# Refining a Minibinder Against a Restriction Endonuclease, Substitution by Substitution

The target is a restriction endonuclease from Gammaproteobacteria; the sequence shown may be one domain of it.

Target sequence: MPINGRSKGHAFERDLIKKFQDEFGECASHLRRNLEQYQTAGKADIEFNNLMIEAKRYKSGNWHKEEWWDQALTSAGDEYLPILIYKYDRQPIKFVFRLSDLMGKGYESDTATVDYETGIMLMRELLEM

Starting binder, the first working design: MSRIERLVAMGLALLARDTGNATSETIKEAKKYIRRRAKEMGFSDEEIKEVLREFDEVVKKLQ

The predicted pose of the binder on its target:
Amino acid sequence: MPINGRSKGHAFERDLIKKFQDEFGECASHLRRNLEQYQTAGKADIEFNNLMIEAKRYKSGNWHKEEWWDQALTSAGDEYLPILIYKYDRQPIKFVFRLSDLMGKGYESDTATVDYETGIMLMRELLEM
Amino acid sequence: MSRIERLVAMGLALLARDTGNATSETIKEAKKYIRRRAKEMGFSDEEIKEVLREFDEVVKKLQ
Repeated sequence: MPINGRSKGHAFERDLIKKFQDEFGECASHLRRNLEQYQTAGKADIEFNNLMIEAKRYKSGNWHKEEWWDQALTSAGDEYLPILIYKYDRQPIKFVFRLSDLMGKGYESDTATVDYETGIMLMRELLEM
Repeated sequence: MSRIERLVAMGLALLARDTGNATSETIKEAKKYIRRRAKEMGFSDEEIKEVLREFDEVVKKLQ
């Protein structure tokens, strides 16, 4: 039977949580337990302290969609900082940030899309590590 | 070393804005931000030079 897109998305979320545990150590230790809770409730979002992370995994493309960013904003609301992380087949993982969360006033309408290494460093900044 | 990498990442985020093209003005803006933020974080003049050198090297690789 062919692998459907939902199964591919769940695998990506598990991979991301493992990467976060490798990159952030003890700060990310609870994410494994939260993943099991989210998958049981049918939620796809990753909550990491003050961050709300929307993860998208698809076969083909080259850029994120506005609707994915809108989903990230909606999931984060006023309580969390939004991050969108996406990956296409045979392409590197990309992170999307709301620039005002990093830079402050004057950047409220800006987003930035960065590679994995930069994305991890920006997450460190937002997590105050 | 980690503090330097974070400042470089902040500068790279300014270059990676989705609503515009990177230009010489964008690079100037990012370096101005790096200098200001580094001073706020307590970097010495020598450390600021190192951060800006690292940033320039990363930007070269993107071009």

The structures and binding outcomes described here were all computed by models, and none should be taken as a laboratory measurement.

## 1. p.Leu12Met/p.Ala16Ile

The first candidate, p.Leu12Met/p.Ala16Ile, was predicted to be far worse than the working design. Both residues sat on the binder's first helix. Leu12 made only slight contact with the target's Thr118, while the backbone of Ala16 hydrogen-bonded to the backbone of the target's Thr113. The model could not place the altered binder dependably, so its new contacts cannot be read. Both replacements were greasy, and Ile16 was also much bulkier than alanine, which may have been hard to accommodate. The working design stayed as it was.

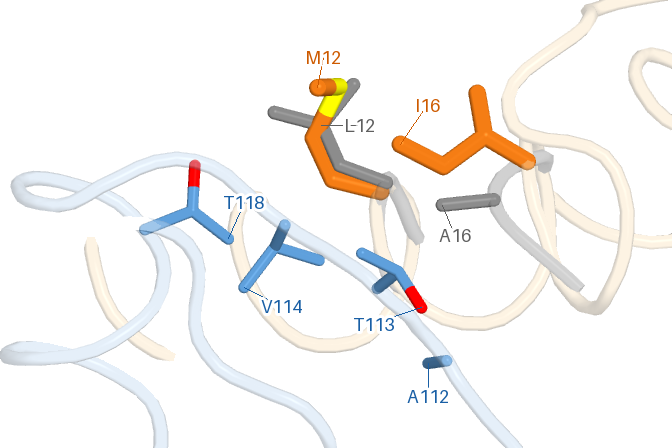
Close-up of p.Leu12Met and p.Ala16Ile near target residues Thr113 and Thr118, with old side chains in gray, new ones in orange and the target's residues in blue. Throughout, dashed lines are the polar contacts of just the one model drawn; the description keeps to bonds found in a majority of the models.

## 2. p.Glu5Val/p.Tyr33Leu

The predicted verdict on p.Glu5Val/p.Tyr33Leu was reduced binding. Position 5 lay on the first helix against the target's Met121, and position 33 on the second helix against the target's Met103. Valine and leucine kept those same contacts. The pair removed a negative charge and an aromatic ring, but the contacts do not show which loss mattered, if either did. Glu5 and Tyr33 were retained.

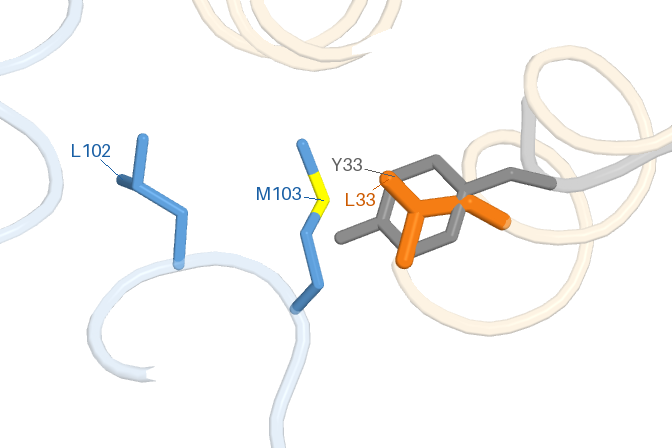
Close-up of p.Tyr33Leu beside target residues Leu102 and Met103.

## 3. p.Ala16Phe

In the p.Ala16Phe candidate, the modelled bond with the target was stronger than in the working design, by a plain margin. The substitution was made alone, at the end of the first helix. The backbone hydrogen bond to the target's Thr113 survived. Nearby, the binder's Asp18 gained contact with the target's Asp110, although two like charges now lay close together, and its side chain hydrogen-bonded to the backbone of Thr111. In exchange, Met10 lost Glu125, Leu14 lost Met103 and Arg17 lost Asp110. Phenylalanine brought a large aromatic surface, but this mixed exchange does not fully explain the gain. Phe16 was carried forward.

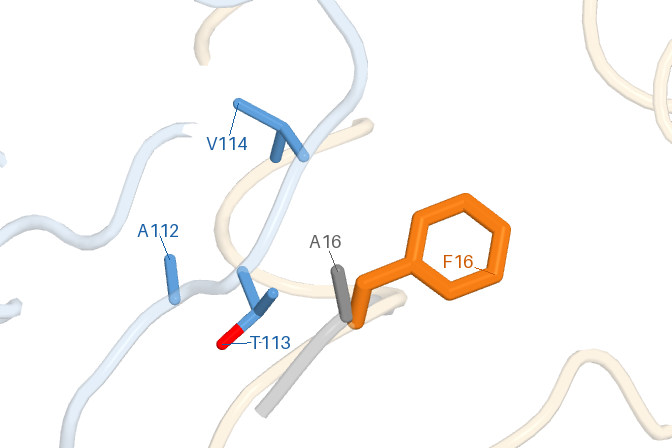
Close-up of p.Ala16Phe near target residues Ala112, Thr113 and Val114.

## 4. p.Leu12Val

For p.Leu12Val, the computed binding call was greatly weakened relative to the working design. Position 12, on the first helix, rested against the target's Thr118 before the substitution and still did so afterwards. Valine is smaller than leucine, yet the recorded contact was the same, so the contacts leave the size of the predicted drop unexplained. Leu12 was kept.

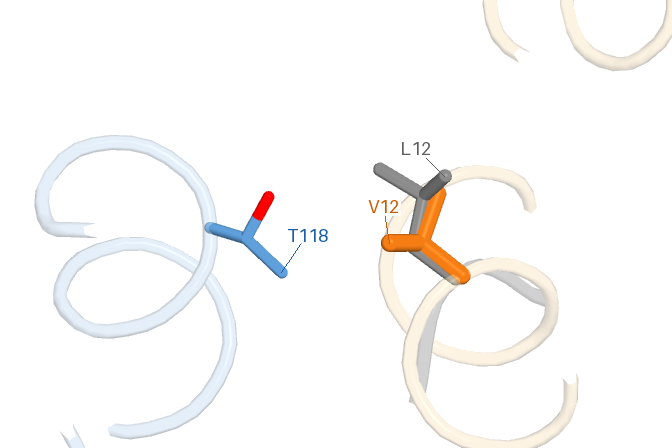
Close-up of p.Leu12Val beside the target's Thr118.

## 5. p.Glu5Ala/p.Arg6Met

Set against the working design, p.Glu5Ala/p.Arg6Met was predicted to be far worse. Both positions were near the start of the first helix. Ala5 touched the target's Met121 more fully than Glu5 had. Arg6 had formed a salt bridge with the target's Glu125 and a hydrogen bond to the backbone of Met129; Met6 still touched Glu125 but made neither polar contact. Met1 and Ala13 of the binder also lost contacts. Methionine carries no charge to pair with Glu125, a likely contributor, though the two substitutions were not separated. Neither was adopted.

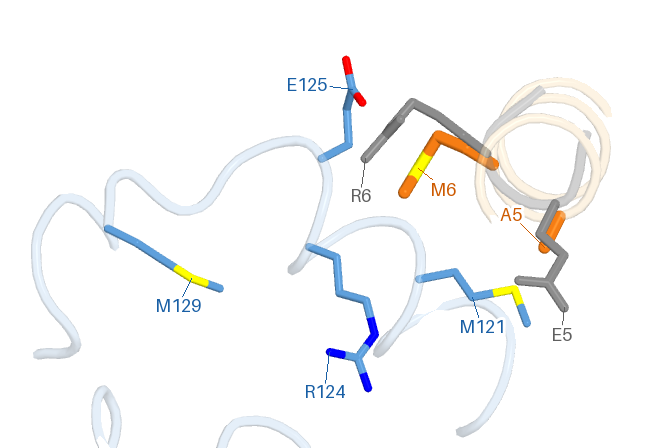
Close-up of p.Glu5Ala and p.Arg6Met near target residues Met121, Glu125 and Met129.

## 6. p.Asp18Thr/p.Tyr33Asn

The predicted verdict on p.Asp18Thr/p.Tyr33Asn was severely reduced binding. Asp18, in the loop after the first helix, had paired backbone to backbone with the target's Thr111, and its side chain had also bonded to that residue's backbone. Its own negative charge sat close to the target's Asp110. Tyr33, on the second helix, had covered the target's Met103. No trustworthy arrangement emerged for the new pair. Asparagine is smaller and more polar than tyrosine, a poorer expected match for methionine, but the share of each substitution is unknown. Both original residues remained.

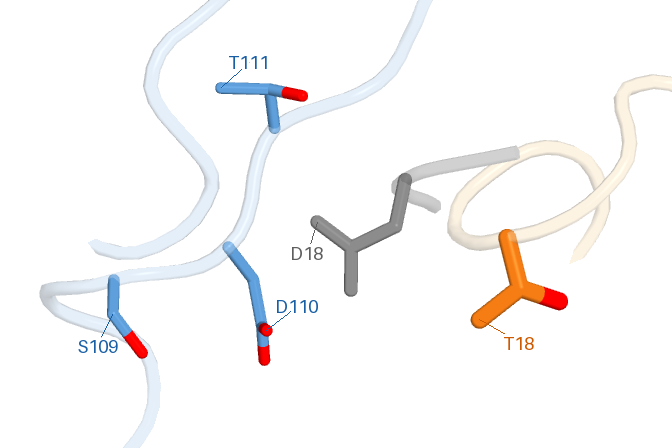
Close-up of p.Asp18Thr near target residues Asp110 and Thr111.

## 7. p.Leu14Gln

In the p.Leu14Gln candidate, the modelled bond with the target was far weaker than in the working design. Leu14, on the first helix, had packed against the target's Tyr107. The model offered no reliable position for Gln14. Here the substitution stood alone, so the predicted loss belongs to it; a plausible reason is that a polar amide replaced a greasy side chain beside an aromatic ring. Leu14 stayed.

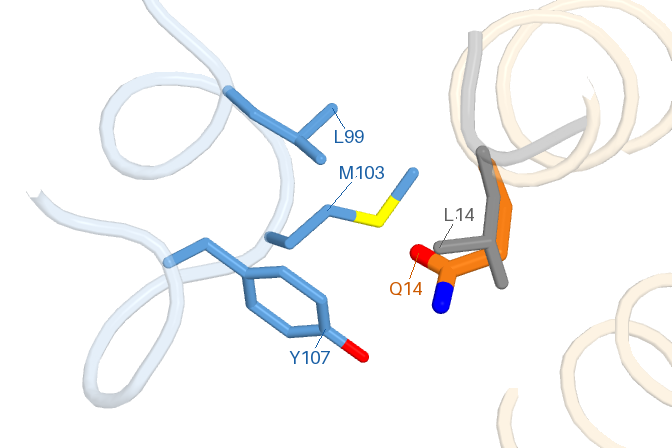
Close-up of p.Leu14Gln, laid onto the earlier design's pose, near target residues Met103 and Tyr107.

## 8. p.Asp18Val

For p.Asp18Val, the computed binding call was greatly weakened relative to the working design. This single substitution in the loop removed the negative charge near the target's Asp110, but also the side chain that had hydrogen-bonded to the backbone of Thr111. The resulting interface was too uncertain to interpret. Since valine's side chain cannot hydrogen-bond, losing that polar contact probably outweighed any relief from like charges. Asp18 remained.

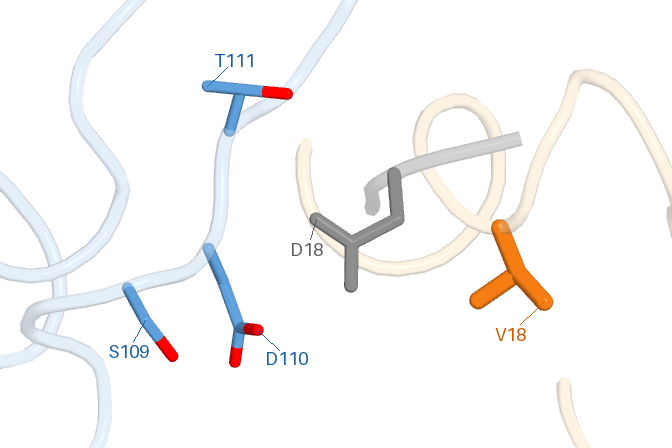
Close-up of p.Asp18Val, laid onto the earlier design's pose, near target residues Asp110 and Thr111.

## 9. p.Met10Leu/p.Asp18Asn

Set against the working design, p.Met10Leu/p.Asp18Asn was predicted to be better. On the first helix, Met10 had touched the target's Leu102 and Met103; Leu10 held only Leu102. In the loop, Asn18 kept both hydrogen bonds to Thr111 and added one to the target's Asp110. Phe16 gained Val114 but lost its backbone bond to Thr113, Arg17 regained Asp110, and Ala9 lost Leu122. Asparagine is neutral yet polar, so it may have eased the clash of charges while preserving the hydrogen bonding. The pair was tested together, so neither can claim the gain. Both were carried forward.

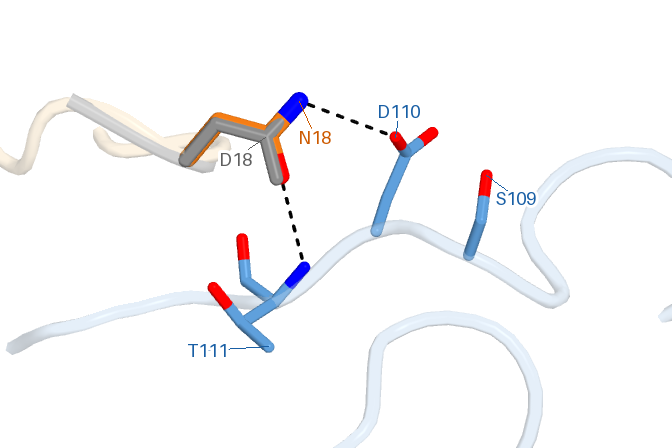
Close-up of p.Asp18Asn near target residues Asp110 and Thr111.

## 10. p.Leu12Val/p.Leu14Ile

The predicted verdict on p.Leu12Val/p.Leu14Ile was essentially unchanged binding. Both positions were on the first helix. Val12 still touched the target's Thr118, and Ile14 kept Tyr107 while adding Met103. Phe16, however, lost its contact with Val114. All the side chains exchanged were greasy, which may be why the swap was tolerated. Valine at position 12 had fared far worse by itself in an earlier background, a difference the contacts do not explain. With no predicted gain, the pair was not adopted.

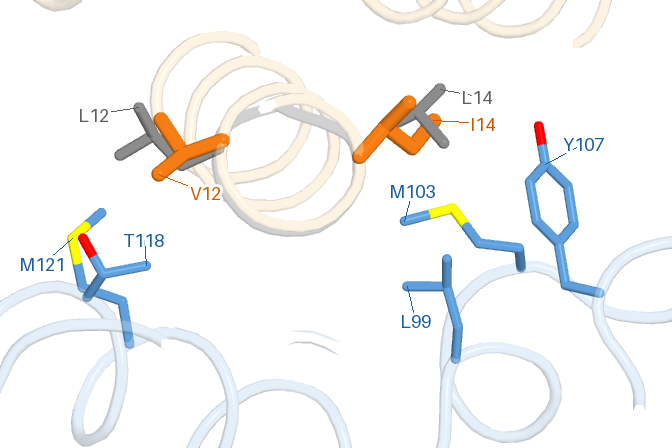
Close-up of p.Leu12Val and p.Leu14Ile near target residues Met103, Tyr107 and Thr118.

## 11. p.Ala13Ser/p.Leu14Ala

In the p.Ala13Ser/p.Leu14Ala candidate, the modelled bond with the target was far weaker than in the working design. Ala13 had rested on the target's Leu122, and its neighbor Leu14 on Tyr107. Neither new contact could be modelled with confidence. Serine added a polar group opposite leucine, and alanine left much less surface to cover tyrosine; either change could have hurt. Ala13 and Leu14 were kept.

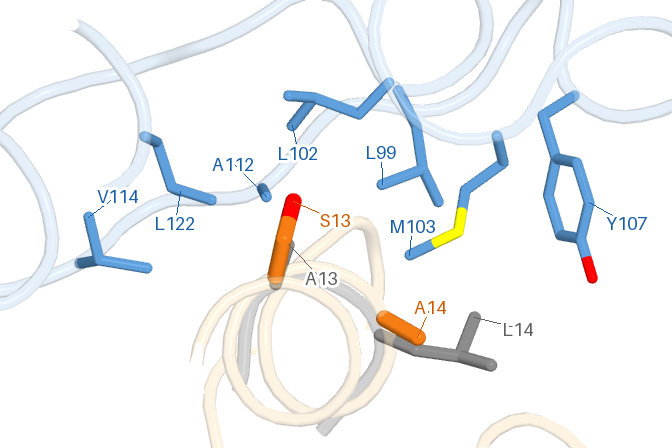
Close-up of p.Ala13Ser and p.Leu14Ala, laid onto the earlier design's pose, near target residues Tyr107 and Leu122.

## 12. p.Leu10Phe/p.Phe16Leu

For p.Leu10Phe/p.Phe16Leu, the computed binding call was greatly weakened relative to the working design. Leu10 had packed against the target's Leu102, and Phe16 against Val114. The substitutions stayed greasy but moved the aromatic ring from one end of this stretch of helix to the other, and the model lost a dependable interface. Greasiness alone was apparently not enough; size and shape at each position probably mattered too. Leu10 and Phe16 stayed.

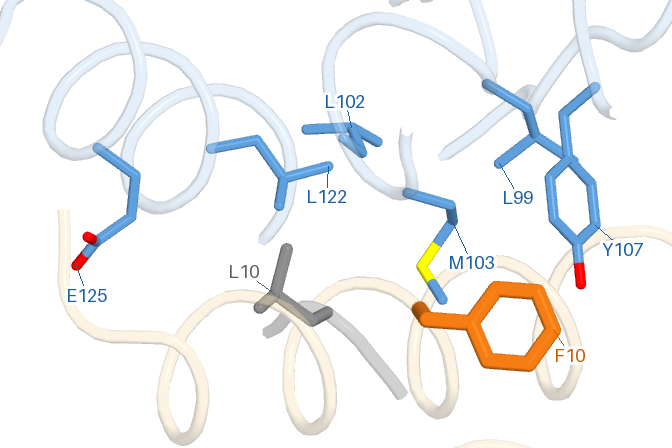
Close-up of p.Leu10Phe near target residues Leu102 and Met103.

## 13. p.Arg6Gln/p.Ala13Gly

Set against the working design, p.Arg6Gln/p.Ala13Gly was predicted to be far worse. Arg6 had held a salt bridge with the target's Glu125, and Ala13 had touched Leu122. The new interface could not be settled. Glutamine is polar but uncharged, so it could not replace the salt bridge, while glycine had no side chain to offer Leu122. The two effects remain entangled, and neither substitution was kept.

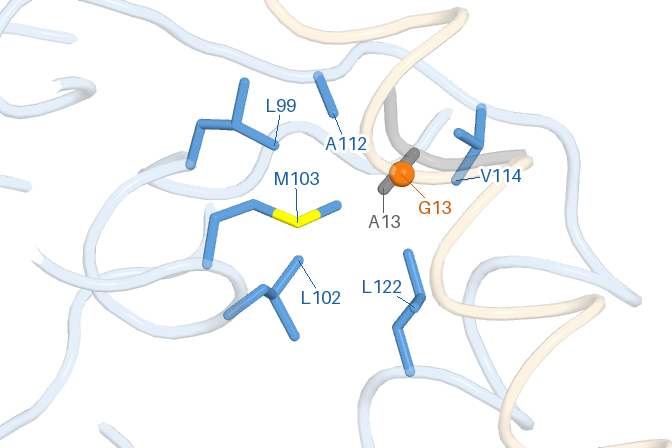
Close-up of p.Ala13Gly, laid onto the earlier design's pose, near the target's Leu122.

## 14. p.Leu10Ser/p.Ala13Ile

The predicted verdict on p.Leu10Ser/p.Ala13Ile was severely reduced binding. Leu10 had packed on the target's Leu102 and Ala13 on Leu122, both from the first helix. Again, the model gave no firm placement. Serine is small and polar, a likely mismatch for leucine, whereas isoleucine is greasy but far larger than alanine. Which substitution did more harm cannot be told. The working design was unchanged.

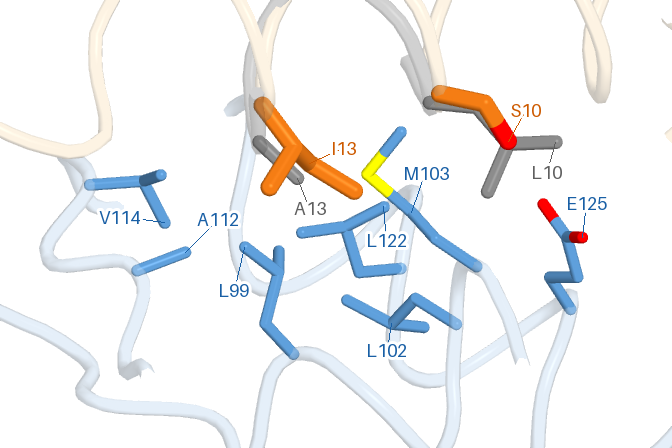
Close-up of p.Leu10Ser and p.Ala13Ile near target residues Leu102 and Leu122.

## 15. p.Leu14Met/p.Leu62Gln

In the p.Leu14Met/p.Leu62Gln candidate, the modelled bond with the target was stronger than in the working design. Met14, on the first helix, kept the target's Tyr107 and added Met103. On the third helix, Leu62 had scarcely met the target's Asp115, whereas Gln62 formed a hydrogen bond with it. A long greasy side chain and a polar one each seemed to suit its surroundings, but the pair's gain cannot be divided. Both were carried forward.

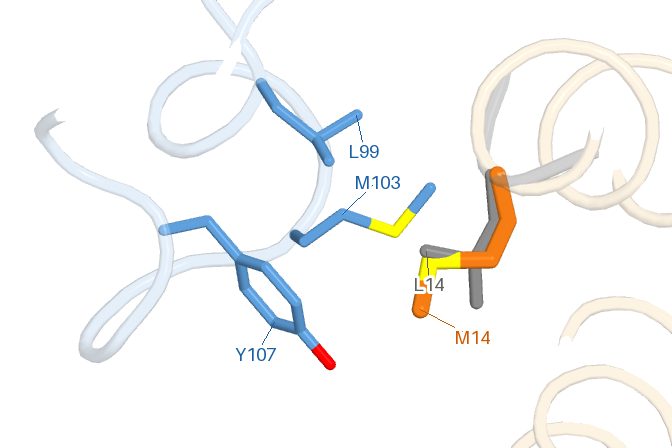
Close-up of p.Leu14Met near target residues Met103 and Tyr107.

## 16. p.Arg17Ile/p.Gly20Glu

For p.Arg17Ile/p.Gly20Glu, the computed binding call was greatly weakened relative to the working design. Both residues lay in the loop after the first helix. Ile17 still touched the target's Leu99, Tyr107 and Asp110, but lost arginine's salt bridge with Asp110. Glu20 gained contact with the target's Trp63, and Asn18 gained a hydrogen bond to Thr111. The lost charge pairing probably outweighed these additions, though the substitutions were not tested apart. Arg17 and Gly20 stayed.

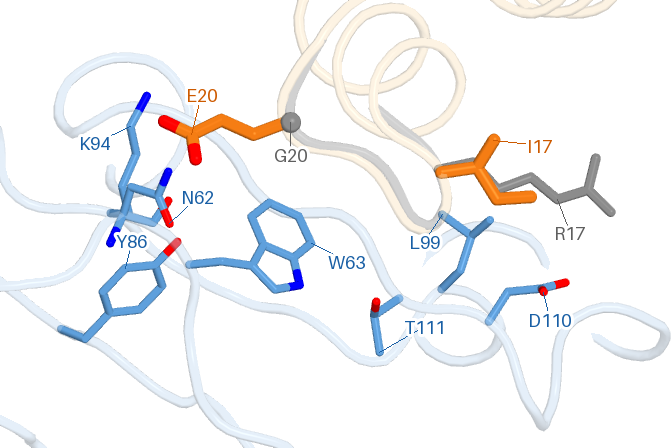
Close-up of p.Arg17Ile and p.Gly20Glu near target residues Trp63, Leu99 and Asp110.

## The final design

The overall best was the working design carrying p.Met10Leu, p.Leu14Met, p.Ala16Phe, p.Asp18Asn and p.Leu62Gln. It was predicted to bind far better than the starting binder.

Final binder: MSRIERLVALGLAMLFRNTGNATSETIKEAKKYIRRRAKEMGFSDEEIKEVLREFDEVVKKQQ

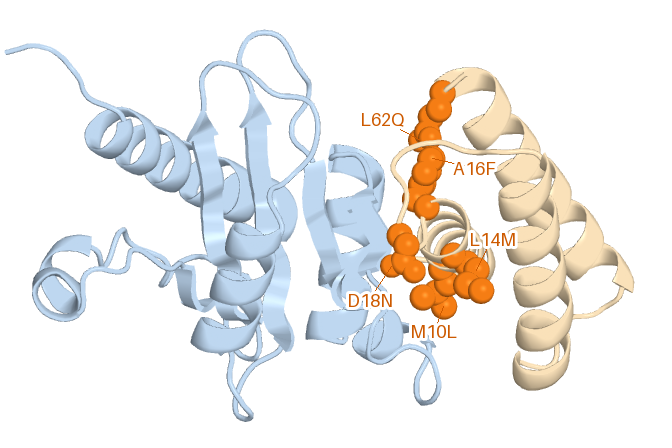
The whole final complex, with the target in pale blue, the binder in pale orange and the side chains that differ from the start shown as orange spheres.

## What this target wants from a binder

The predictions favored a first helix with a greasy face. Leucine at position 10 met the target's Leu102 and Met103, and methionine at 14 met Met103 and Tyr107. Glutamine at 14 failed alone, and alanine failed in a pair. Position 16 favored phenylalanine, whose gain over alanine was isolated. Position 13 favored small alanine: serine, glycine and isoleucine all appeared in failed pairs. Leucine at 12 was the safer choice, since valine's result depended on its background.

Charge mattered at the edges. Arg6 faced Glu125 and Arg17 faced Asp110, and every uncharged replacement came with a large predicted loss, always in a pair. Position 18 favored asparagine, polar without a negative charge; valine failed alone, and threonine failed in a pair. Glutamine at 62 offered Asp115 a hydrogen bond, with its benefit still unseparated from Met14. Glu5 and Tyr33 were best left alone, though the reason is unclear.

The predictions therefore advise against polar side chains on the greasy face, the loss of either arginine, and bulk at position 13.